Shaping an antibody Fv against a Synechococcus BolA/YrbA protein

An arginine on a helix, offering both a positive charge and a long arm to pack against, is the most distinctive residue of this site. It belongs to the target, a BolA/YrbA family protein from an unclassified Synechococcus. All structures and outcomes here are predictions about the interface, untested by experiment.

Target sequence: MDPREIEALVRAALPGARVQVEDTVGDGHHFQAIVVAEQFQGLPLIKQHRLVNEALKAYLQDGRLHALALRTFTPAQWEQLQGLDSGSSAN

Starting Fv: VH: QVQLVQSGAEVKKPGASVKVSCKASGYTFDDDLIHWVRQAPGQGLEWMGWIITFSGSANYAQKVQGRVTMTADTSTSTAYMDLRSLRSDDTAVYYCARNEDGIGFDVWGQGTTVTVSS VL: DIVMTQTPLSLSVTPGQPASISCKSSQSVQDFDGNDQLYWYLQKPGQPPQLLIYEASNRFSGVPDRFSGSGSGTDFTLKISRVEAEDVGIYYCMQYGFQTATFGQGTKVEIK

Computed backbone of the complex, before any changes:
Amino acid sequence: MDPREIEALVRAALPGARVQVEDTVGDGHHFQAIVVAEQFQGLPLIKQHRLVNEALKAYLQDGRLHALALRTFTPAQWEQLQGLDSGSSAN
Amino acid sequence: QVQLVQSGAEVKKPGASVKVSCKASGYTFDDDLIHWVRQAPGQGLEWMGWIITFSGSANYAQKVQGRVTMTADTSTSTAYMDLRSLRSDDTAVYYCARNEDGIGFDVWGQGTTVTVSS
Amino acid sequence: DIVMTQTPLSLSVTPGQPASISCKSSQSVQDFDGNDQLYWYLQKPGQPPQLLIYEASNRFSGVPDRFSGSGSGTDFTLKISRVEAEDVGIYYCMQYGFQTATFGQGTKVEIK
């Protein structure tokens, strides 16, 4: 499975989302992703993860997508993390 | 009643692995985060990471990154923490805890003592 | 990583007297809604930790009203208005910002 396919599926489910996907071992089955979406506002972390996993459900069920290490943020949370990087080391 | 019940005490040698279980009851296991926290003898609490139970997605503390795997089995309502390449400084009580969003770690397991000695 | 610093590390209190524990974070733990991601736990001897205070100032269900939390941003305080024998143990502050957690060193509270 290509990282761009994962990005497309997630953006279709979460219009306007910022999606970054990497094939972590180069095998086309193990990926990591960062998803930044307004739709996460007011949702607990678990429900944010459910939104992304539902968009990929078919691929998870048939084994094309083996594992996804997922991090989810609102745009505001994402900007706060970027601001912390500007003046400090690995925080 | 909401409970987390952990597996029993373990004694291990350096270089071995340990797998601690954490069984949930009294609620639906697939809508929470499970955190793992350890405490060395006479020391404070050290966060090890979390797992999202429905997906298996986990986030690990840097200190244990590469040696720990957290898993969950929703069909048995059980979370697992597998710590490999054990060292004597891994001797601790290992807790699982449920994270209720906006509330924190509201339910804790009883703890599992893991002793690593040669 | 956000560092959490508790003071004092040990506290001896006469029964019925107040106690105060400080917790300072190396960075703000406030989220965008203005909620401080700061939590207080009590670990009684031989027991797992138990939640006392969430989001800096809210008492968890069943926690006596003699416990109160205050502060914002980086400076937080737990107060016990009248210490009782059952309050003995180690108190921990915890931040849970940015999907990782860090505990303070703990404050041991004893009755003298």

Numbering runs sequentially along each chain. Antibody residues are marked heavy or light, and all others are the target's.

At the start, the heavy chain meets that arginine, Arg50, its helical neighbours Leu45, Ile46 and His49, and a strand at Leu70. The light chain reaches the same strand and a second helix around Gln80. Each design is compared with the parent sequence, the best one so far.

1. Q: What do heavy Ser55Tyr and Asp101Val do together? The CDR-H2 serine grazes Asn53, and the CDR-H3 aspartate rests on Pro44. A: Predicted affinity decreases sharply, and no reliable binding pose emerges. Added bulk or lost charge could be responsible, but the pair cannot be separated.

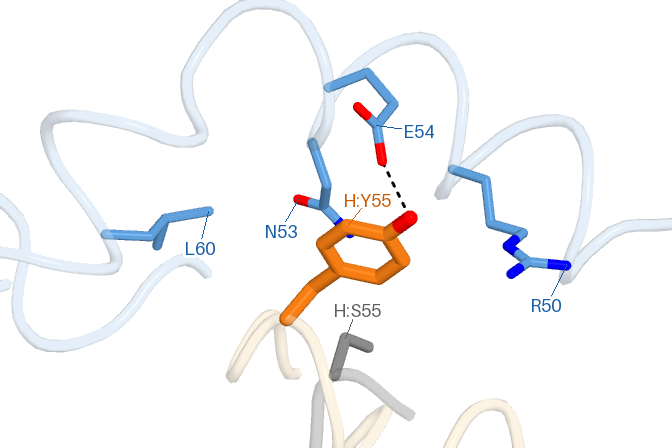
Heavy Ser55Tyr, with the old side chain gray, the new one orange, and target Arg50, Asn53, Glu54 and Leu60 blue. Throughout, dashed lines are the polar contacts of just the one model drawn; the discussion ignores those that don't recur across predictions.

2. Q: In CDR-H2, heavy Trp50 lies against Leu45. How does heavy Trp50Thr fare? A: It is far inferior by the score. The complex cannot be placed with confidence, probably because threonine is too small to replace the ring's broad nonpolar surface.

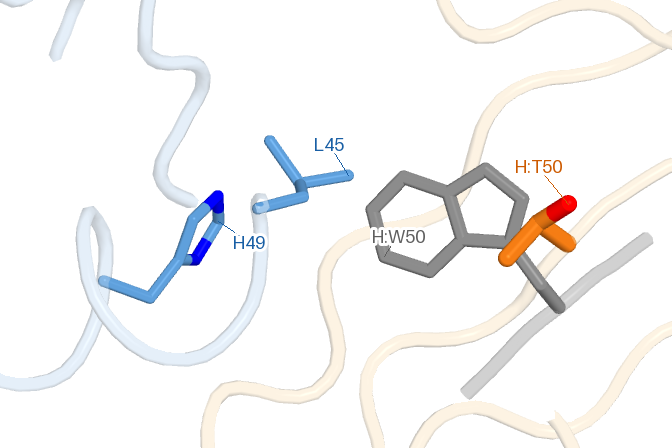
Heavy Trp50Thr beside target Leu45 and His49.

3. Q: What about heavy Asp32His, where the CDR-H1 aspartate only brushes Ile46? A: Predicted affinity increases, and this becomes the parent sequence. Histidine also just brushes Ile46, but heavy Ile52 shifts from Leu45 to Ile46, and light Asp33 gains a hydrogen bond to Gln41. The benefit may therefore be indirect.

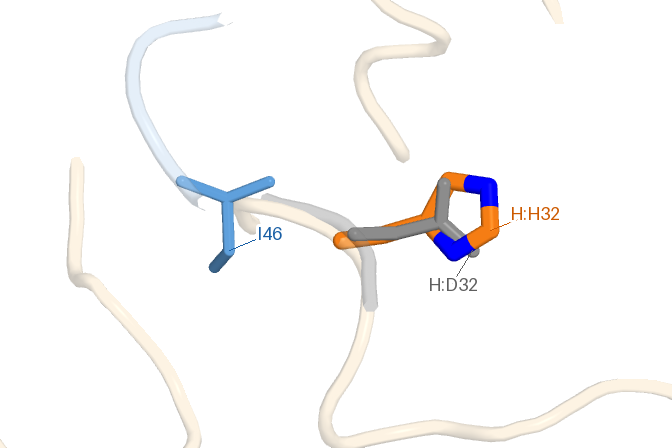
Heavy Asp32His beside target Ile46.

4. Q: Heavy Asp101 touches Pro44, while light Phe98 in CDR-L3 touches Gln80 and Leu84. What follows from heavy Asp101Gly with light Phe98Trp? A: The pair is computed to be strongly unfavorable, leaving no dependable pose. Glycine might loosen its loop, or tryptophan might crowd the helix.

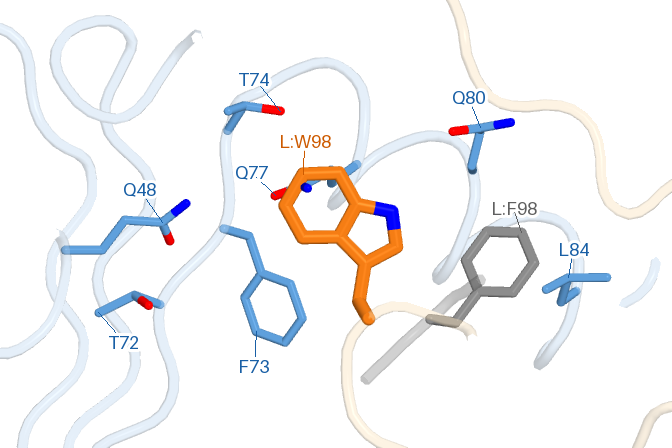
Light Phe98Trp laid onto the parent's pose, near target Phe73, Gln77, Gln80 and Leu84.

5. Q: What happens with heavy Leu33Ser and light Asp33Asn? The CDR-H1 leucine sits against Ile46, and the CDR-L1 aspartate hydrogen-bonds to Gln41. A: The design comes out far behind in the prediction, with its placement uncertain. Lost hydrophobic cover for Ile46 is plausible, though either mutation could be the cause.

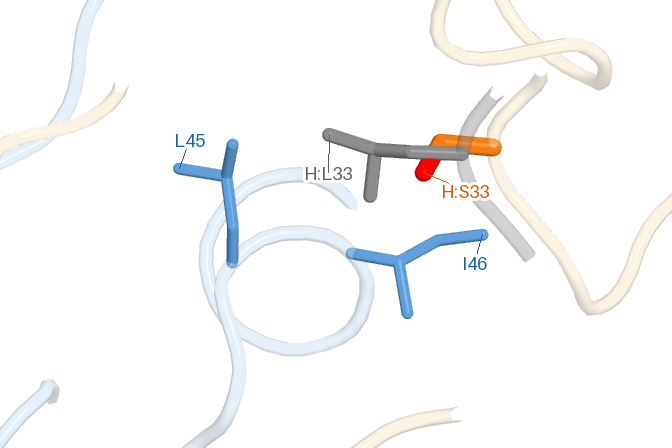
Heavy Leu33Ser beside target Leu45 and Ile46.

6. Q: Heavy Ser57 in CDR-H2 hydrogen-bonds to the Leu70 backbone. What does heavy Ser57Arg do? A: It is expected to reduce affinity greatly. No convincing pose remains, suggesting that a long, charged side chain cannot stand in for a small hydroxyl beside the strand.

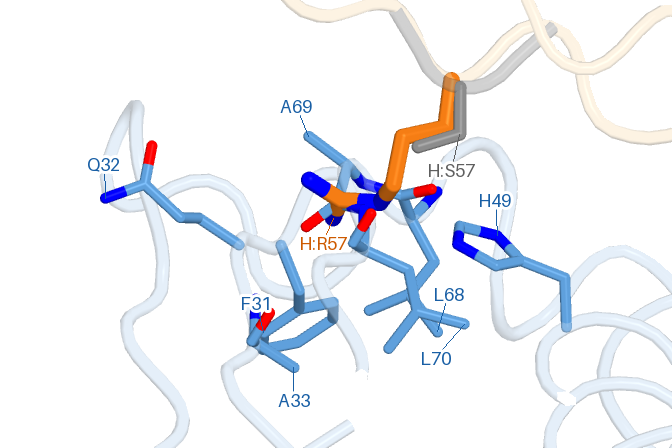
Heavy Ser57Arg laid onto the parent's pose, near target His49, Leu68, Ala69 and Leu70.

7. Q: And heavy Ser57Thr, which offers another hydroxyl at that Leu70 contact? A: Predicted affinity decreases. Threonine bonds to the Leu68 backbone instead and leans on His49, while light Gln30 loses its backbone hydrogen bond to Gln80. The extra methyl group seems to redirect the hydroxyl.

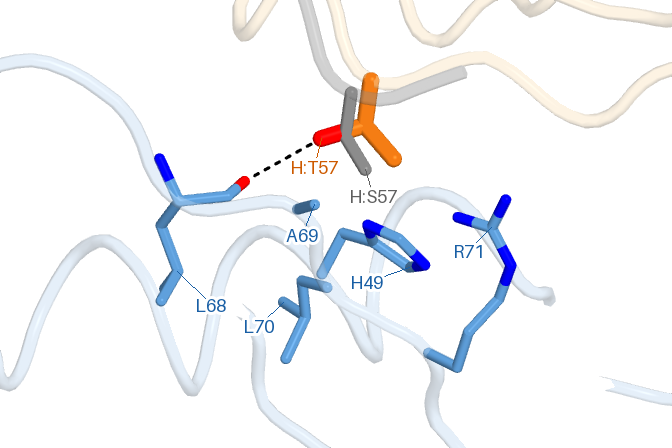
Heavy Ser57Thr with target His49 and the strand from Leu68 to Arg71.

8. Q: Heavy Ile52 in CDR-H2 contacts Ile46 and His49, and light Phe98 contacts Gln80 and Leu84. How do heavy Ile52Val and light Phe98Leu compare? A: The design is superior by the score, and both mutations are carried forward. Valine keeps both partners, leucine keeps only Gln80, and light Gln30 loses its bond to Gln80. Smaller hydrophobic side chains may fit more easily, but neither can be credited alone.

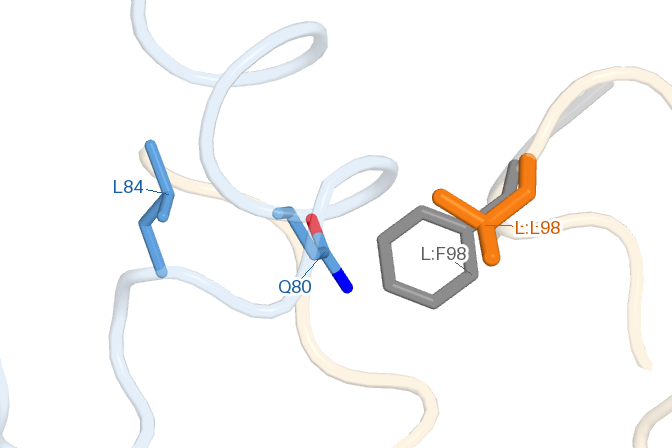
Light Phe98Leu beside target Gln80 and Leu84.

9. Q: Heavy Asp31 in CDR-H1 forms a salt bridge with Arg50. What is the effect of heavy Asp31Phe? A: Predicted affinity decreases steeply. The ring lies against Arg50, but the salt bridge is gone, as is the hydrogen bond from light Gln99 to Arg71. Packing appears to be a poor substitute for charge pairing here.

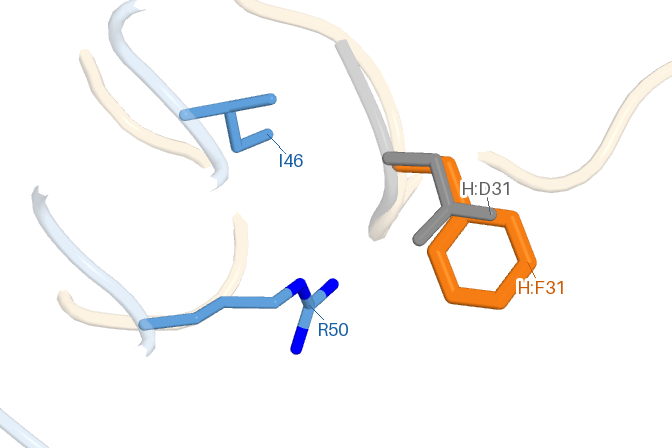
Heavy Asp31Phe beside target Ile46 and Arg50.

10. Q: What does heavy Val52Gln do where valine meets Ile46 and His49? A: It is computed to be highly unfavorable, and no trustworthy pose is found. A longer, polar side chain probably suits this spot less well than either valine or isoleucine.

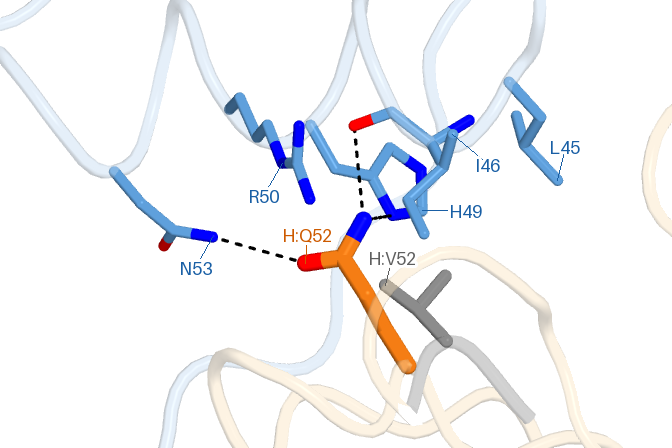
Heavy Val52Gln among target Leu45, Ile46, His49, Arg50 and Asn53.

11. Q: Light Gly97 in CDR-L3 has no consistent target contact. How does light Gly97Leu fare? A: It is expected to enhance affinity and joins the parent sequence. Leucine reaches Gln80, and the backbone bond from light Gln30 to Gln80 returns. The side chain likely fills unused space beside the helix.

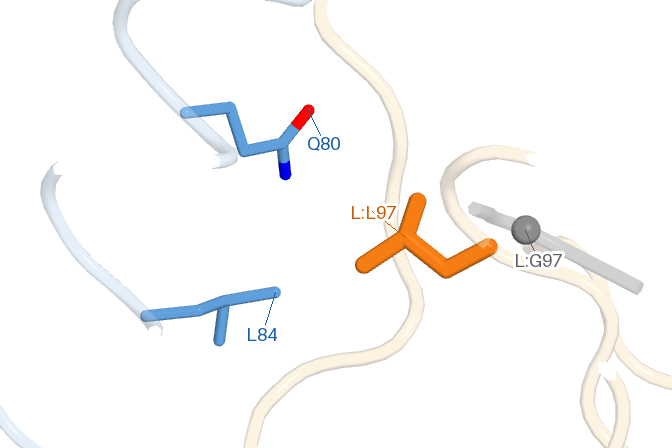
Light Gly97Leu beside target Gln80 and Leu84.

12. Q: What if heavy Ser57Gly replaces the serine bonded to the Leu70 backbone? A: The design comes out behind in the prediction. Glycine merely skims Leu68, which suggests that smallness is insufficient and the hydroxyl itself contributes.

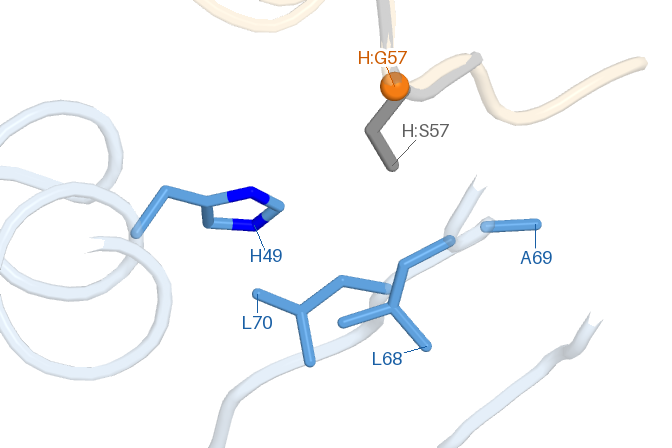
Heavy Ser57Gly with target His49, Leu68, Ala69 and Leu70.

13. Q: Heavy Phe54 in CDR-H2 spans Ile46, His49, Arg50 and Asn53. What comes of heavy Phe54Glu? A: It is inferior by the score. Glutamate lies along Arg50 and forms a salt bridge with it, and light Ile2 picks up Leu84. These gains apparently fail to repay the ring's wider coverage of the helix.

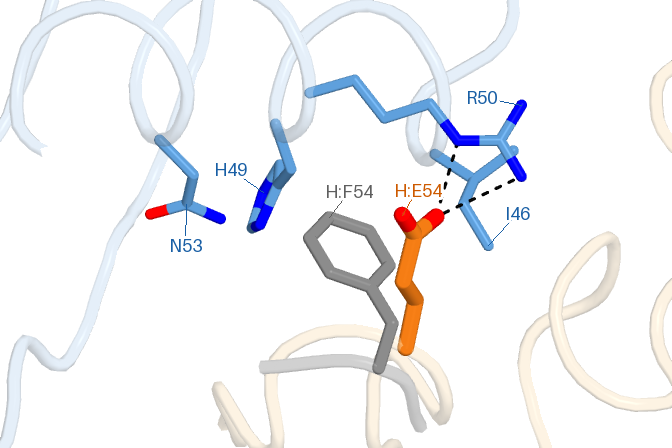
Heavy Phe54Glu with target Ile46, His49, Arg50 and Asn53.

14. Q: Light Gln30 in CDR-L1 makes a backbone hydrogen bond to Gln80. What does light Gln30Val do? A: Predicted affinity is essentially unchanged, and the parent sequence stays. Valine makes the same bond, as seems reasonable for a main-chain contact.

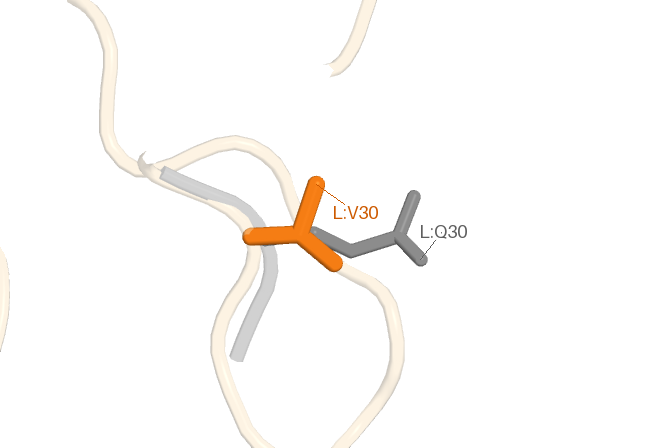
Light Gln30Val, with no target residue near enough to draw.

15. Q: How about heavy Asp30Glu with light Phe32Leu? The CDR-H1 aspartate bonds to Arg50 through its backbone, and the CDR-L1 phenylalanine rests on Ala76. A: The design is about level by the score and is not kept. Glutamate retains the backbone bond, and leucine touches Ala76 and Gln80. Both mutations may be neutral, or their effects may cancel.

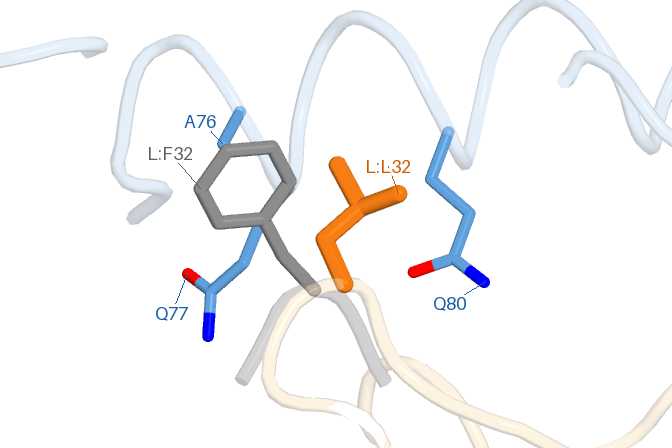
Light Phe32Leu beside target Ala76, Gln77 and Gln80.

16. Q: Heavy Ser57 bonds to Leu70, and light Gln27 in CDR-L1 touches Leu84. What do heavy Ser57Tyr and light Gln27Arg bring? A: Predicted affinity decreases greatly. Tyrosine contacts His49, Leu68 and Leu70 and hydrogen-bonds to Asn53, while arginine contacts Leu84 and Ser88. Losing the Leu70 backbone bond is a likely cause, given the other replacements of this serine, though the arginine may contribute.

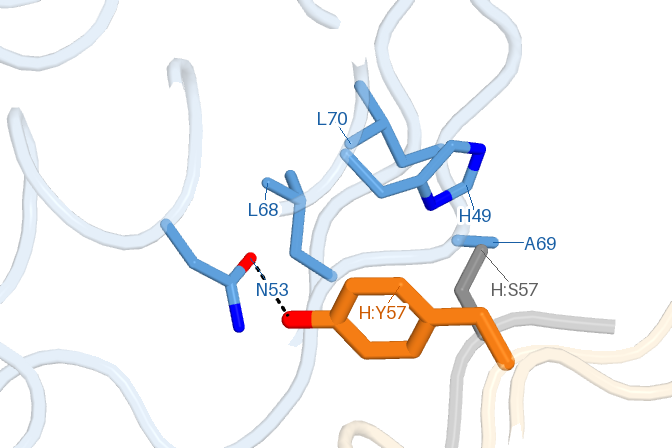
Heavy Ser57Tyr with target His49, Asn53, Leu68, Ala69 and Leu70.

17. Q: What happens when heavy Asp31Glu lengthens the acid paired with Arg50? A: The prediction is roughly a tie, so aspartate stays. Glutamate only grazes Ile46 and Arg50, but heavy Asp30 takes over the salt bridge, which probably compensates.

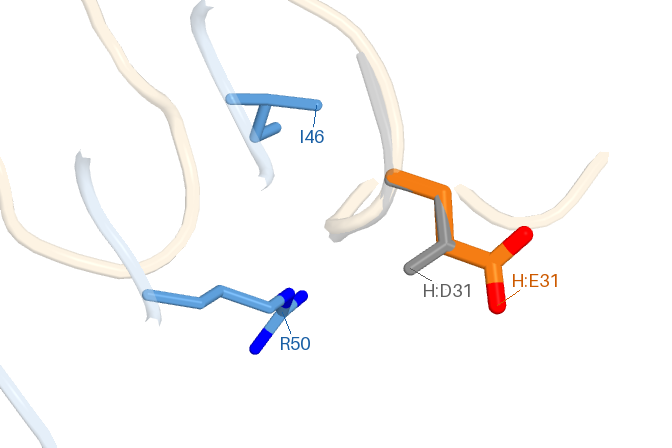
Heavy Asp31Glu beside target Ile46 and Arg50.

18. Q: Light Gln30 has its backbone bond to Gln80, and light Phe32 sits on Ala76. How do light Gln30Val and Phe32Val fare together? A: They come out ahead in the prediction, and both are kept. The bond persists, and light Val32 contacts Ala76, Gln77 and Gln80. Since light Gln30Val alone is neutral, the gain likely involves the fit of light Val32, by itself or with its neighbour.

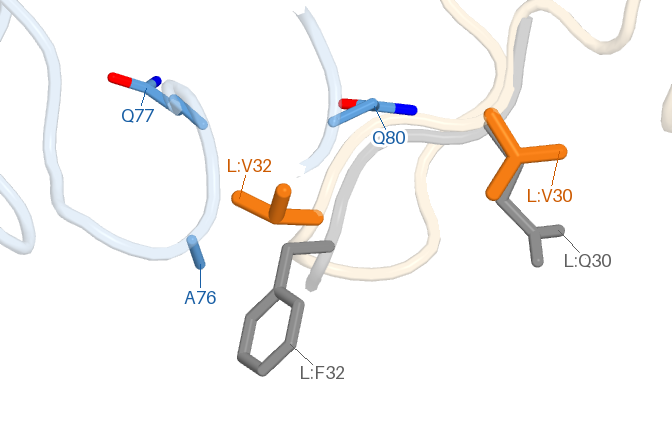
Light Phe32Val and Gln30Val with target Ala76, Gln77 and Gln80.

This last design is the best overall, with a confidently modelled interface and a predicted affinity far above the start. It carries heavy Asp32His and Ile52Val, plus light Gln30Val, Phe32Val, Gly97Leu and Phe98Leu.

Final Fv: VH: QVQLVQSGAEVKKPGASVKVSCKASGYTFDDHLIHWVRQAPGQGLEWMGWIVTFSGSANYAQKVQGRVTMTADTSTSTAYMDLRSLRSDDTAVYYCARNEDGIGFDVWGQGTTVTVSS VL: DIVMTQTPLSLSVTPGQPASISCKSSQSVVDVDGNDQLYWYLQKPGQPPQLLIYEASNRFSGVPDRFSGSGSGTDFTLKISRVEAEDVGIYYCMQYLLQTATFGQGTKVEIK

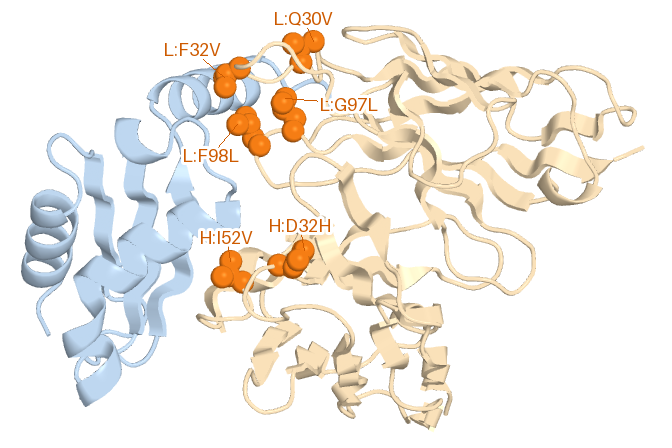
The final complex, with the target pale blue, the binder pale orange and side chains that differ from the start as orange spheres.

What does this target want from a binder? On the helix bearing Arg50, the predictions favor aromatic rings at heavy 50 and 54, a compact hydrophobic residue at heavy 52, and an acid at heavy 31 or 30 to pair with the arginine. Histidine is preferred to aspartate at heavy 32. Heavy Leu33 and Asp101 cover Ile46 and Pro44, though neither is tested alone.

Along the strand, the predictions favor serine at heavy 57, bonded to the Leu70 backbone. Light Gln99, never varied, adds bonds to Arg71 and the Thr72 backbone. Around Gln80, the favored design presents aliphatic side chains at light 32, 97 and 98, while light 30 accepts either glutamine or valine.

The predictions argue against trading the heavy chain's hydrophobic contacts for polar ones, leaving Arg50 without an acidic partner, or replacing heavy Ser57, even with a residue that touches more of the target.